The starting design is a 114-residue nanobody, and the modelling finds no settled way for it to sit on its target, a Lactococcus toxin of the type II toxin-antitoxin RelE/ParE family. Every structure and binding outcome described here comes from computation, with nothing measured. Residues are numbered sequentially along each chain, without a special antibody scheme.

The target sequence: MAHEFKLVFSEESKRYLKKIYDYIVLNFFSEISARRKVDLLLLGSEVLEKIPELGFDVFQKTGKKFLGMENIRILVIEKYLAVYQIDFEENTINIFRFLNIKTNYLRYLR

The starting nanobody: DVQLQESGGGLVQAGGSLRLSCAASGSNIRFKIMGWWRQAPGKEREFVARITRSGSTYLADSVKGRFTISIDSAENTLALQMNRLKPEDTAVYYCFAFSPVLYWGQGTQVTVSS

Backbone model:
């Protein structure tokens, strides 16, 4: 039964995927490369449907909360972070946002 | 930079066998979990198998009894032995590895002709 989690993407996470896509098209003139990058993030996130706890628990690892919450996990997918939460009542993996590994996630820790 | 390199793909007749390999370059990382996903044309991506460093394996129902996943610890190389191949096994096979960063390979084509 633990294998029946499904992904749910927030509007912010969907917007970020489009932002990555558009950035690559505009700066590198390649829809193929843009699609490949978006697919990398989607495929990496889909691993969580089978292994929900693969990402690290932010509070457990850092002693700090992500946006004031204790139940946030982060999966590192190459140079990106998938910020997510496991909903055991709905059997969903809620992807709240993606971040670039070199930017700003520390600003969310308090 | 870690890159995963798949090898061993190709064309094979139904009932035949192939052995896929996946090796990491650019690092001596000891991965905690390694595995395979596949995608056939026009179909959703499908989990195939994974193995942990401790040797625990899990295979999709569609490949149980036909595929075997293993790690050669001396080479830090993931292998997928695929026996009794069927046309529906035709897909691009992607290696993945986790430690604690998730990496994906480029994919290798497996084509099973009837």

Each mutant is built from the running best and compared with it. Replacements are always in the nanobody.

What does phenylalanine in place of Leu102 do? This leucine lies in CDR3, the third binding loop, and has no known partners while the pose is unsettled.

Prediction: Binding is reduced. The aromatic mutant also lacks a reliable pose, so contacts cannot explain the drop.

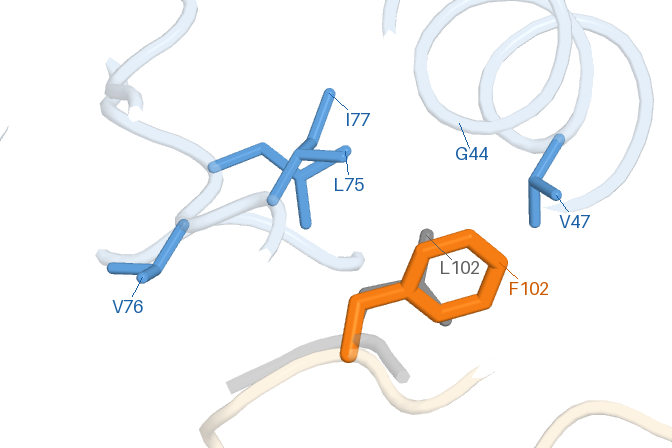
Phenylalanine in place of Leu102 near the target's Val47, Leu75 and Ile77, with the old side chain gray, the new one orange and target residues blue. In every panel, a dashed line is a polar contact in that particular model; some don't hold up in repeat predictions, and the text doesn't count them.

What if phenylalanine in place of Leu102 comes with arginine in place of Pro100, also in CDR3, and phenylalanine in place of Tyr58 in CDR2? None of the original residues has a dependable contact.

Prediction: This mutant is expected to bind worse. Its position remains uncertain, and the effects of the added charge and the changed rings cannot be separated.

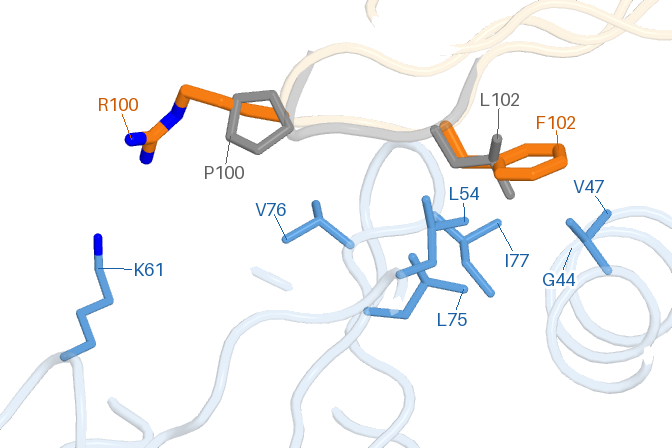
Phenylalanine in place of Leu102 and arginine in place of Pro100, with the target's Val47, Leu54, Lys61 and Leu75.

How does valine in place of Leu102 fare? It swaps the leucine, still without defined partners, for a shorter hydrophobic side chain.

Prediction: Modelled binding falls, and no clear pose emerges. Neither a larger nor a smaller hydrophobic residue has helped here.

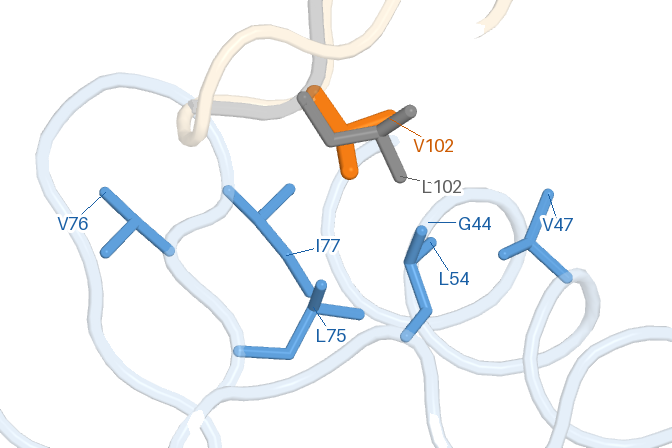
Valine in place of Leu102, with the target's Gly44, Val47, Leu75 and Ile77.

What happens with alanine in place of Tyr58, lysine in place of Pro100 and alanine in place of Leu102? These trim two side chains and add a positive charge, all where contacts are unknown.

Prediction: Binding is reduced, with no trustworthy pose to show why.

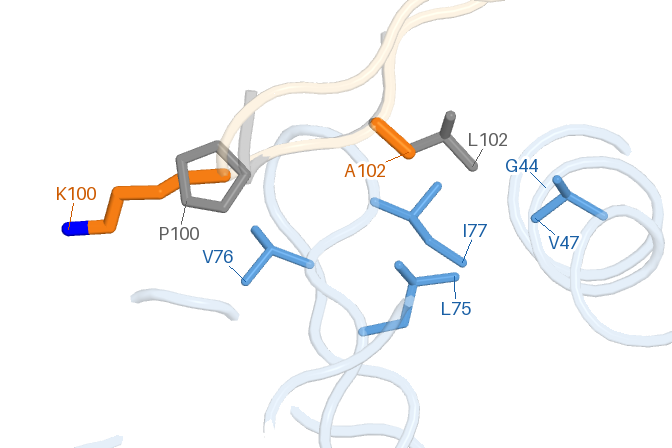
Alanine in place of Leu102 and lysine in place of Pro100, with the target's Val47, Leu75 and Val76.

What about phenylalanine in place of Val101? This CDR3 valine has no established partner either.

Prediction: The mutant is computed to bind worse. It still does not settle on the target, so the cause is unclear.

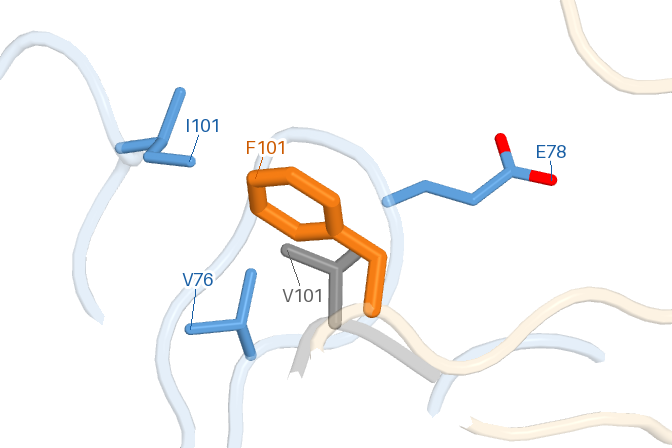
Phenylalanine in place of Val101, with the target's Val76, Glu78 and Ile101.

What comes of aspartate in place of Tyr58, glycine in place of Val101 and serine in place of Tyr103? All three remove hydrophobic bulk from loop positions without assigned contacts.

Prediction: Expected binding drops and the pose stays unresolved. The starting design remains the running best.

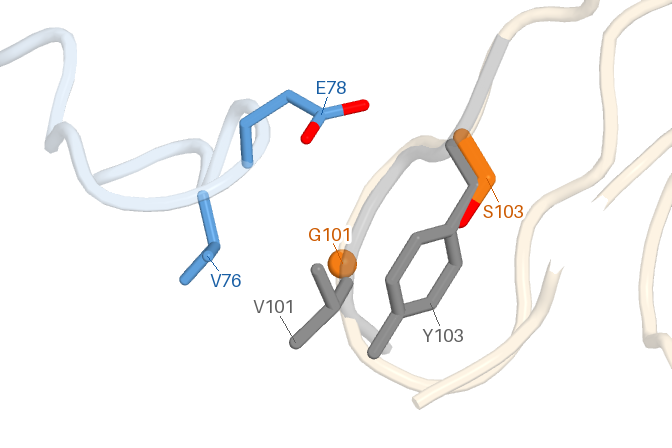
Glycine in place of Val101 and serine in place of Tyr103, with the target's Val76 and Glu78.

And aspartate in place of Tyr58, together with histidine in place of Phe98 and glutamate in place of Pro100 in CDR3? The old residues have no reliable partners, and the new set adds two negative charges.

Prediction: Binding is improved, and this mutant becomes the running best. A defined pose appears, with His98 resting against the target's Leu54 and Glu100 grazing its Val76, while Asp58 makes no consistent contact. Losing the rigid proline may let CDR3 fit the surface, although earlier mutants lost it without benefit. No single replacement can take the credit.

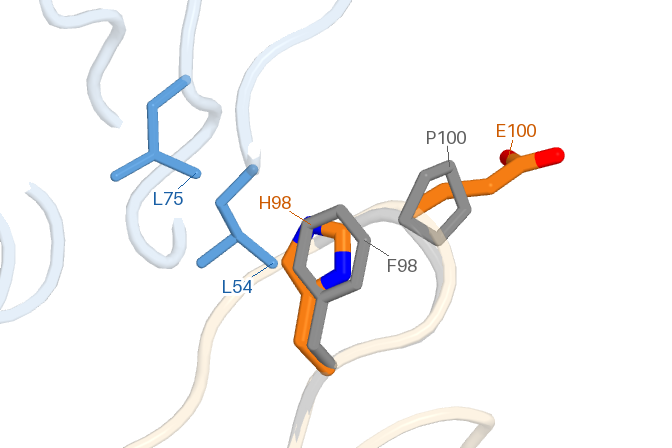
Histidine in place of Phe98 and glutamate in place of Pro100, with the target's Leu54 and Leu75.

What is the effect of histidine in place of Arg50? This CDR2 arginine lies against the target's Ile51.

Prediction: Binding is greatly improved, and His50 is carried forward. It touches Ile51 too, while the nanobody's Phe96 loses its contact with that residue, so the contact changes hardly explain the gain. A compact, mostly neutral ring plausibly suits a hydrophobic spot beside the target's Lys50 better than a long, positive side chain.

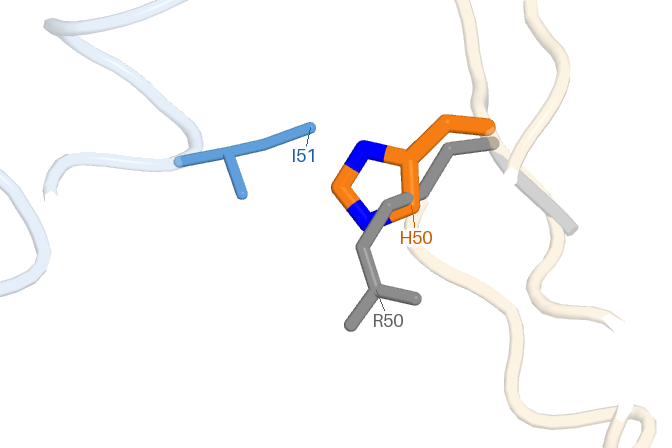
Histidine in place of Arg50, with the target's Ile51.

What does restoring tyrosine in place of Asp58 do? In the running best, the aspartate now forms a salt bridge with the target's Lys50.

Prediction: The mutant is expected to bind worse. Tyrosine finds no lasting partner, and the lost charge pairing is the likely cost. Asp58 stays.

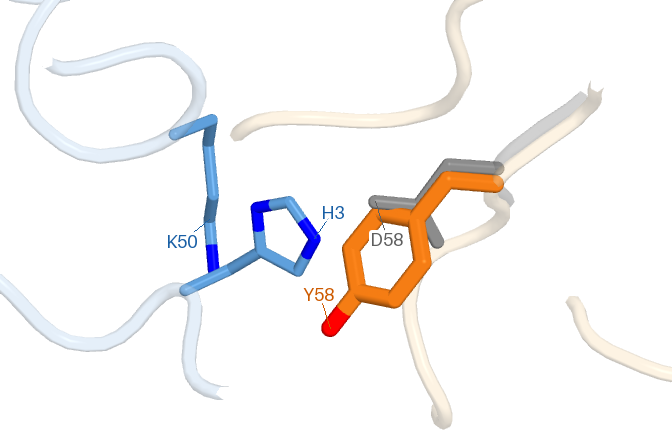
Tyrosine in place of Asp58, with the target's His3 and Lys50.

How about glycine in place of His50? This removes the ring that leans on the target's Ile51.

Prediction: Computed binding is reduced, so His50 stays. Glycine has no steady contact with the target. It is uncharged too, which suggests that this position needs a side chain to cover Ile51, beyond simply shedding arginine's charge.

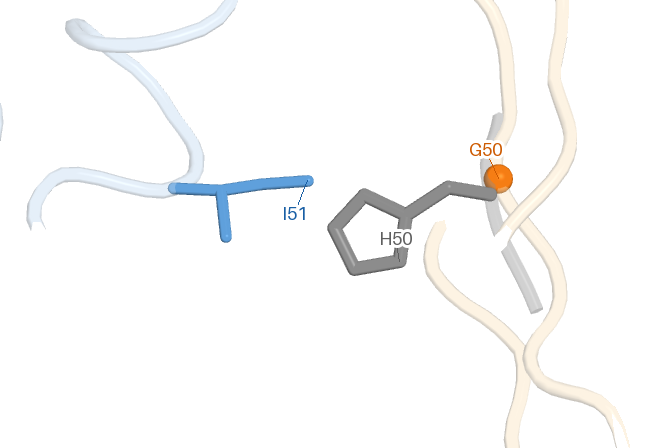
Glycine in place of His50, with the target's Ile51.

What follows from valine in place of Ile33 and methionine in place of Leu102? Ile33, in CDR1, only brushes the target's Ile51 and Leu54. Leu102 now nestles against the target's Gly44, Val47, Leu75 and Ile77, and its backbone hydrogen-bonds to the backbone of Val76 and Glu78.

Prediction: Binding is improved, and both replacements join the running best. Val33 keeps the same light contacts. Met102 keeps the backbone bonds and the packing except with Ile77, and the nanobody's Trp37 loses touch with the target's Lys50. These losses do not explain a gain. Flexible methionine may fit more comfortably between the target's helix and strand, but the valine could equally be responsible.

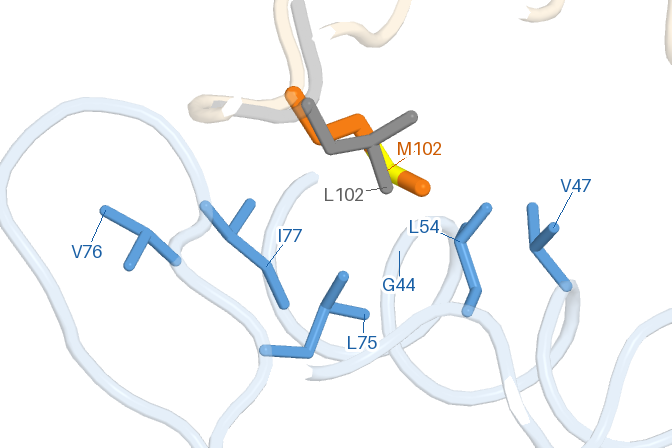
Methionine in place of Leu102, with the target's Gly44, Val47, Leu75, Val76 and Ile77.

What happens with serine in place of Phe96? This ring, at the base of CDR3, presses on the target's Val47.

Prediction: The mutant is modelled to bind far worse and loses its defined pose. A small polar side chain probably leaves Val47 poorly covered, and it may also deprive the loop of support.

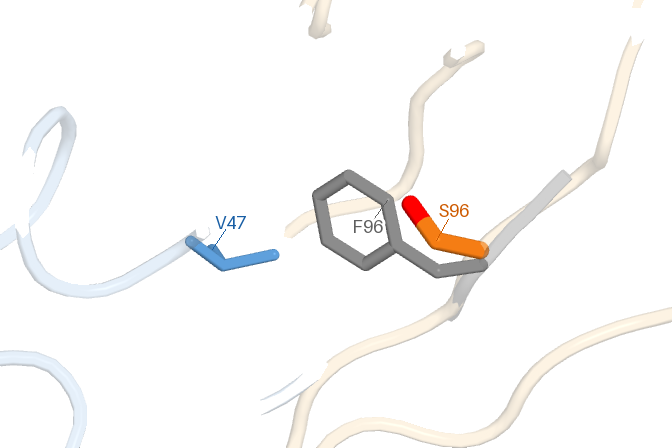
Serine in place of Phe96, with the mutant laid onto the earlier design's pose beside the target's Val47.

What about tyrosine in place of His50, asparagine in place of His98 and histidine in place of Tyr103? The old residues meet the target's Ile51, Leu54 and, faintly, Glu78, respectively.

Prediction: Binding is sharply reduced, and the mutant is set aside. Each new residue keeps its predecessor's partner, and the nanobody's Trp37 regains the target's Lys50, but its Trp104 loses a backbone hydrogen bond to the target's Glu78. That could reflect a shift along the strand, though it cannot be traced to one replacement.

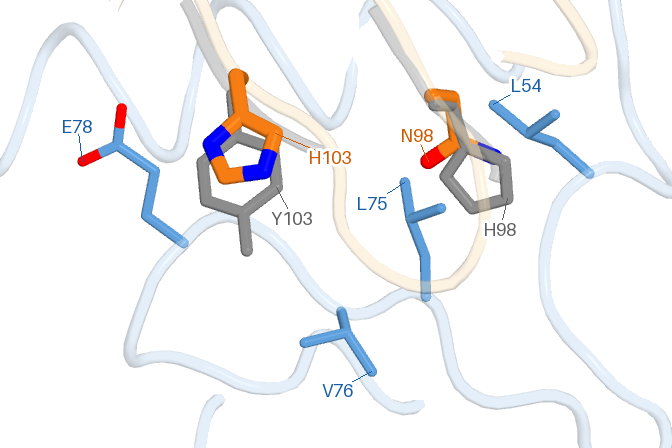
Asparagine in place of His98 and histidine in place of Tyr103, with the target's Leu54, Leu75, Val76 and Glu78.

How do isoleucine in place of Val33 and alanine in place of Met102 fare? Val33 skims the target's Ile51 and Leu54, while Met102 contacts its Gly44, Val47 and Leu75 and pairs with its strand backbone.

Prediction: Expected binding falls steeply, and the pose becomes uncertain. Isoleucine was compatible with a defined pose earlier, so suspicion falls on alanine, which is likely too short to fill the hydrophobic site. The two are not separated here.

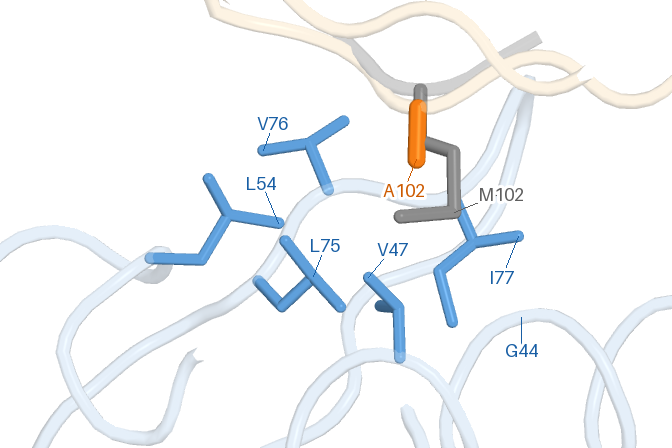
Alanine in place of Met102, with the target's Gly44, Val47, Leu75 and Ile77.

What comes of isoleucine in place of Val33, methionine in place of His98 and phenylalanine in place of Tyr103? Val33 lightly touches the target's Ile51 and Leu54, His98 rests on Leu54, and Tyr103 just reaches Glu78.

Prediction: This mutant is computed to bind much worse and is not kept. Ile33 sits more firmly on Ile51, Met98 reaches both Leu54 and Leu75, Phe103 still grazes Glu78, and Met102 picks up the target's Ile77. The contacts do not explain the loss, and they show that extra hydrophobic packing need not improve a prediction.

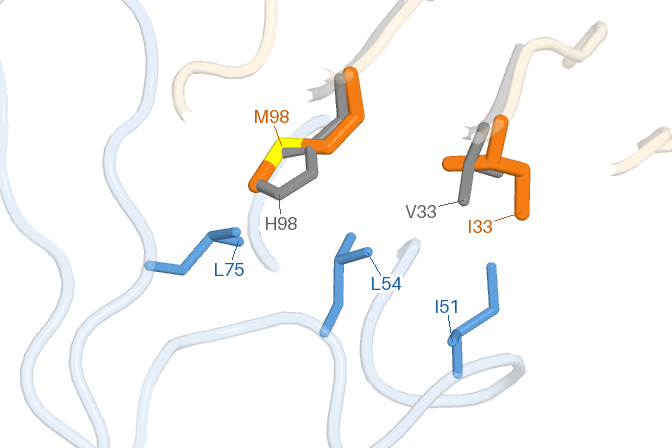
Methionine in place of His98 and isoleucine in place of Val33, with the target's Ile51, Leu54 and Leu75.

What is the result of alanine in place of Met34 and asparagine in place of Met102? Met34, in CDR1, has no regular target contact, whereas Met102 lies among the target's Gly44, Val47 and Leu75.

Prediction: Binding is greatly reduced, and no reliable pose remains. A polar amide probably suits that hydrophobic site poorly. Residue 34 usually points into a nanobody's core, so shrinking it may also disturb the fold.

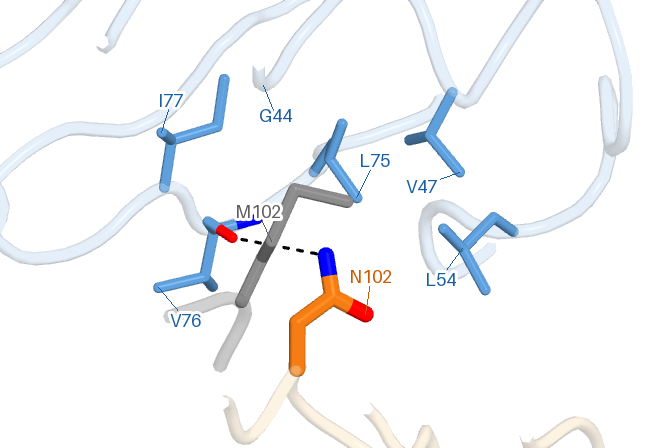
Asparagine in place of Met102, with the target's Gly44, Val47, Leu75 and Ile77.

The best design overall carries Val33, His50, Asp58, His98, Glu100 and Met102. It has a confidently modelled interface and is predicted to bind far better than the start.

Its sequence: DVQLQESGGGLVQAGGSLRLSCAASGSNIRFKVMGWWRQAPGKEREFVAHITRSGSTDLADSVKGRFTISIDSAENTLALQMNRLKPEDTAVYYCFAHSEVMYWGQGTQVTVSS

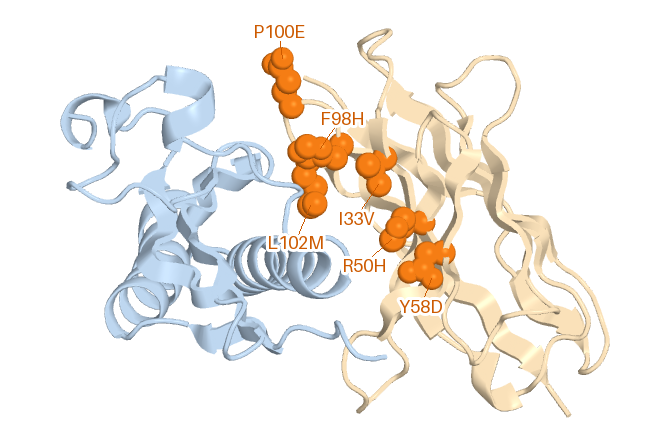
The whole final complex, with the target pale blue, the nanobody pale orange and the side chains that differ from the start as orange spheres.

The predictions favor a binder that covers the target's helix from Leu40 to Lys50 and pairs with the neighbouring strand. At nanobody position 102 they favor a sizeable aliphatic side chain, methionine in the best design, against the target's Gly44, Val47 and Leu75, with backbone bonds to Val76 and Glu78. Next door, the nanobody's Val101 rests on those last two residues. An aromatic ring at 96 covers the target's Val47, and histidines at 50 and 98 meet its Ile51 and Leu54. Aspartate is preferred to tyrosine at 58, although its salt bridge is not a steady feature of the final model.

The nanobody's framework supplies much of the rest, though it was never varied. Trp37 and Trp104 lie along the target's helix, with Trp104 also making a backbone hydrogen bond to Glu78. The nanobody's Arg45 forms a salt bridge with the target's Glu46, and its Phe47 leans on the target's Lys50.

The predictions argue against arginine or glycine at nanobody position 50 and serine at 96. Less firmly, because other replacements came with them, they disfavor small or polar residues at 102, and they give no encouragement to adding hydrophobic bulk around 33 and 98 simply to gain contacts.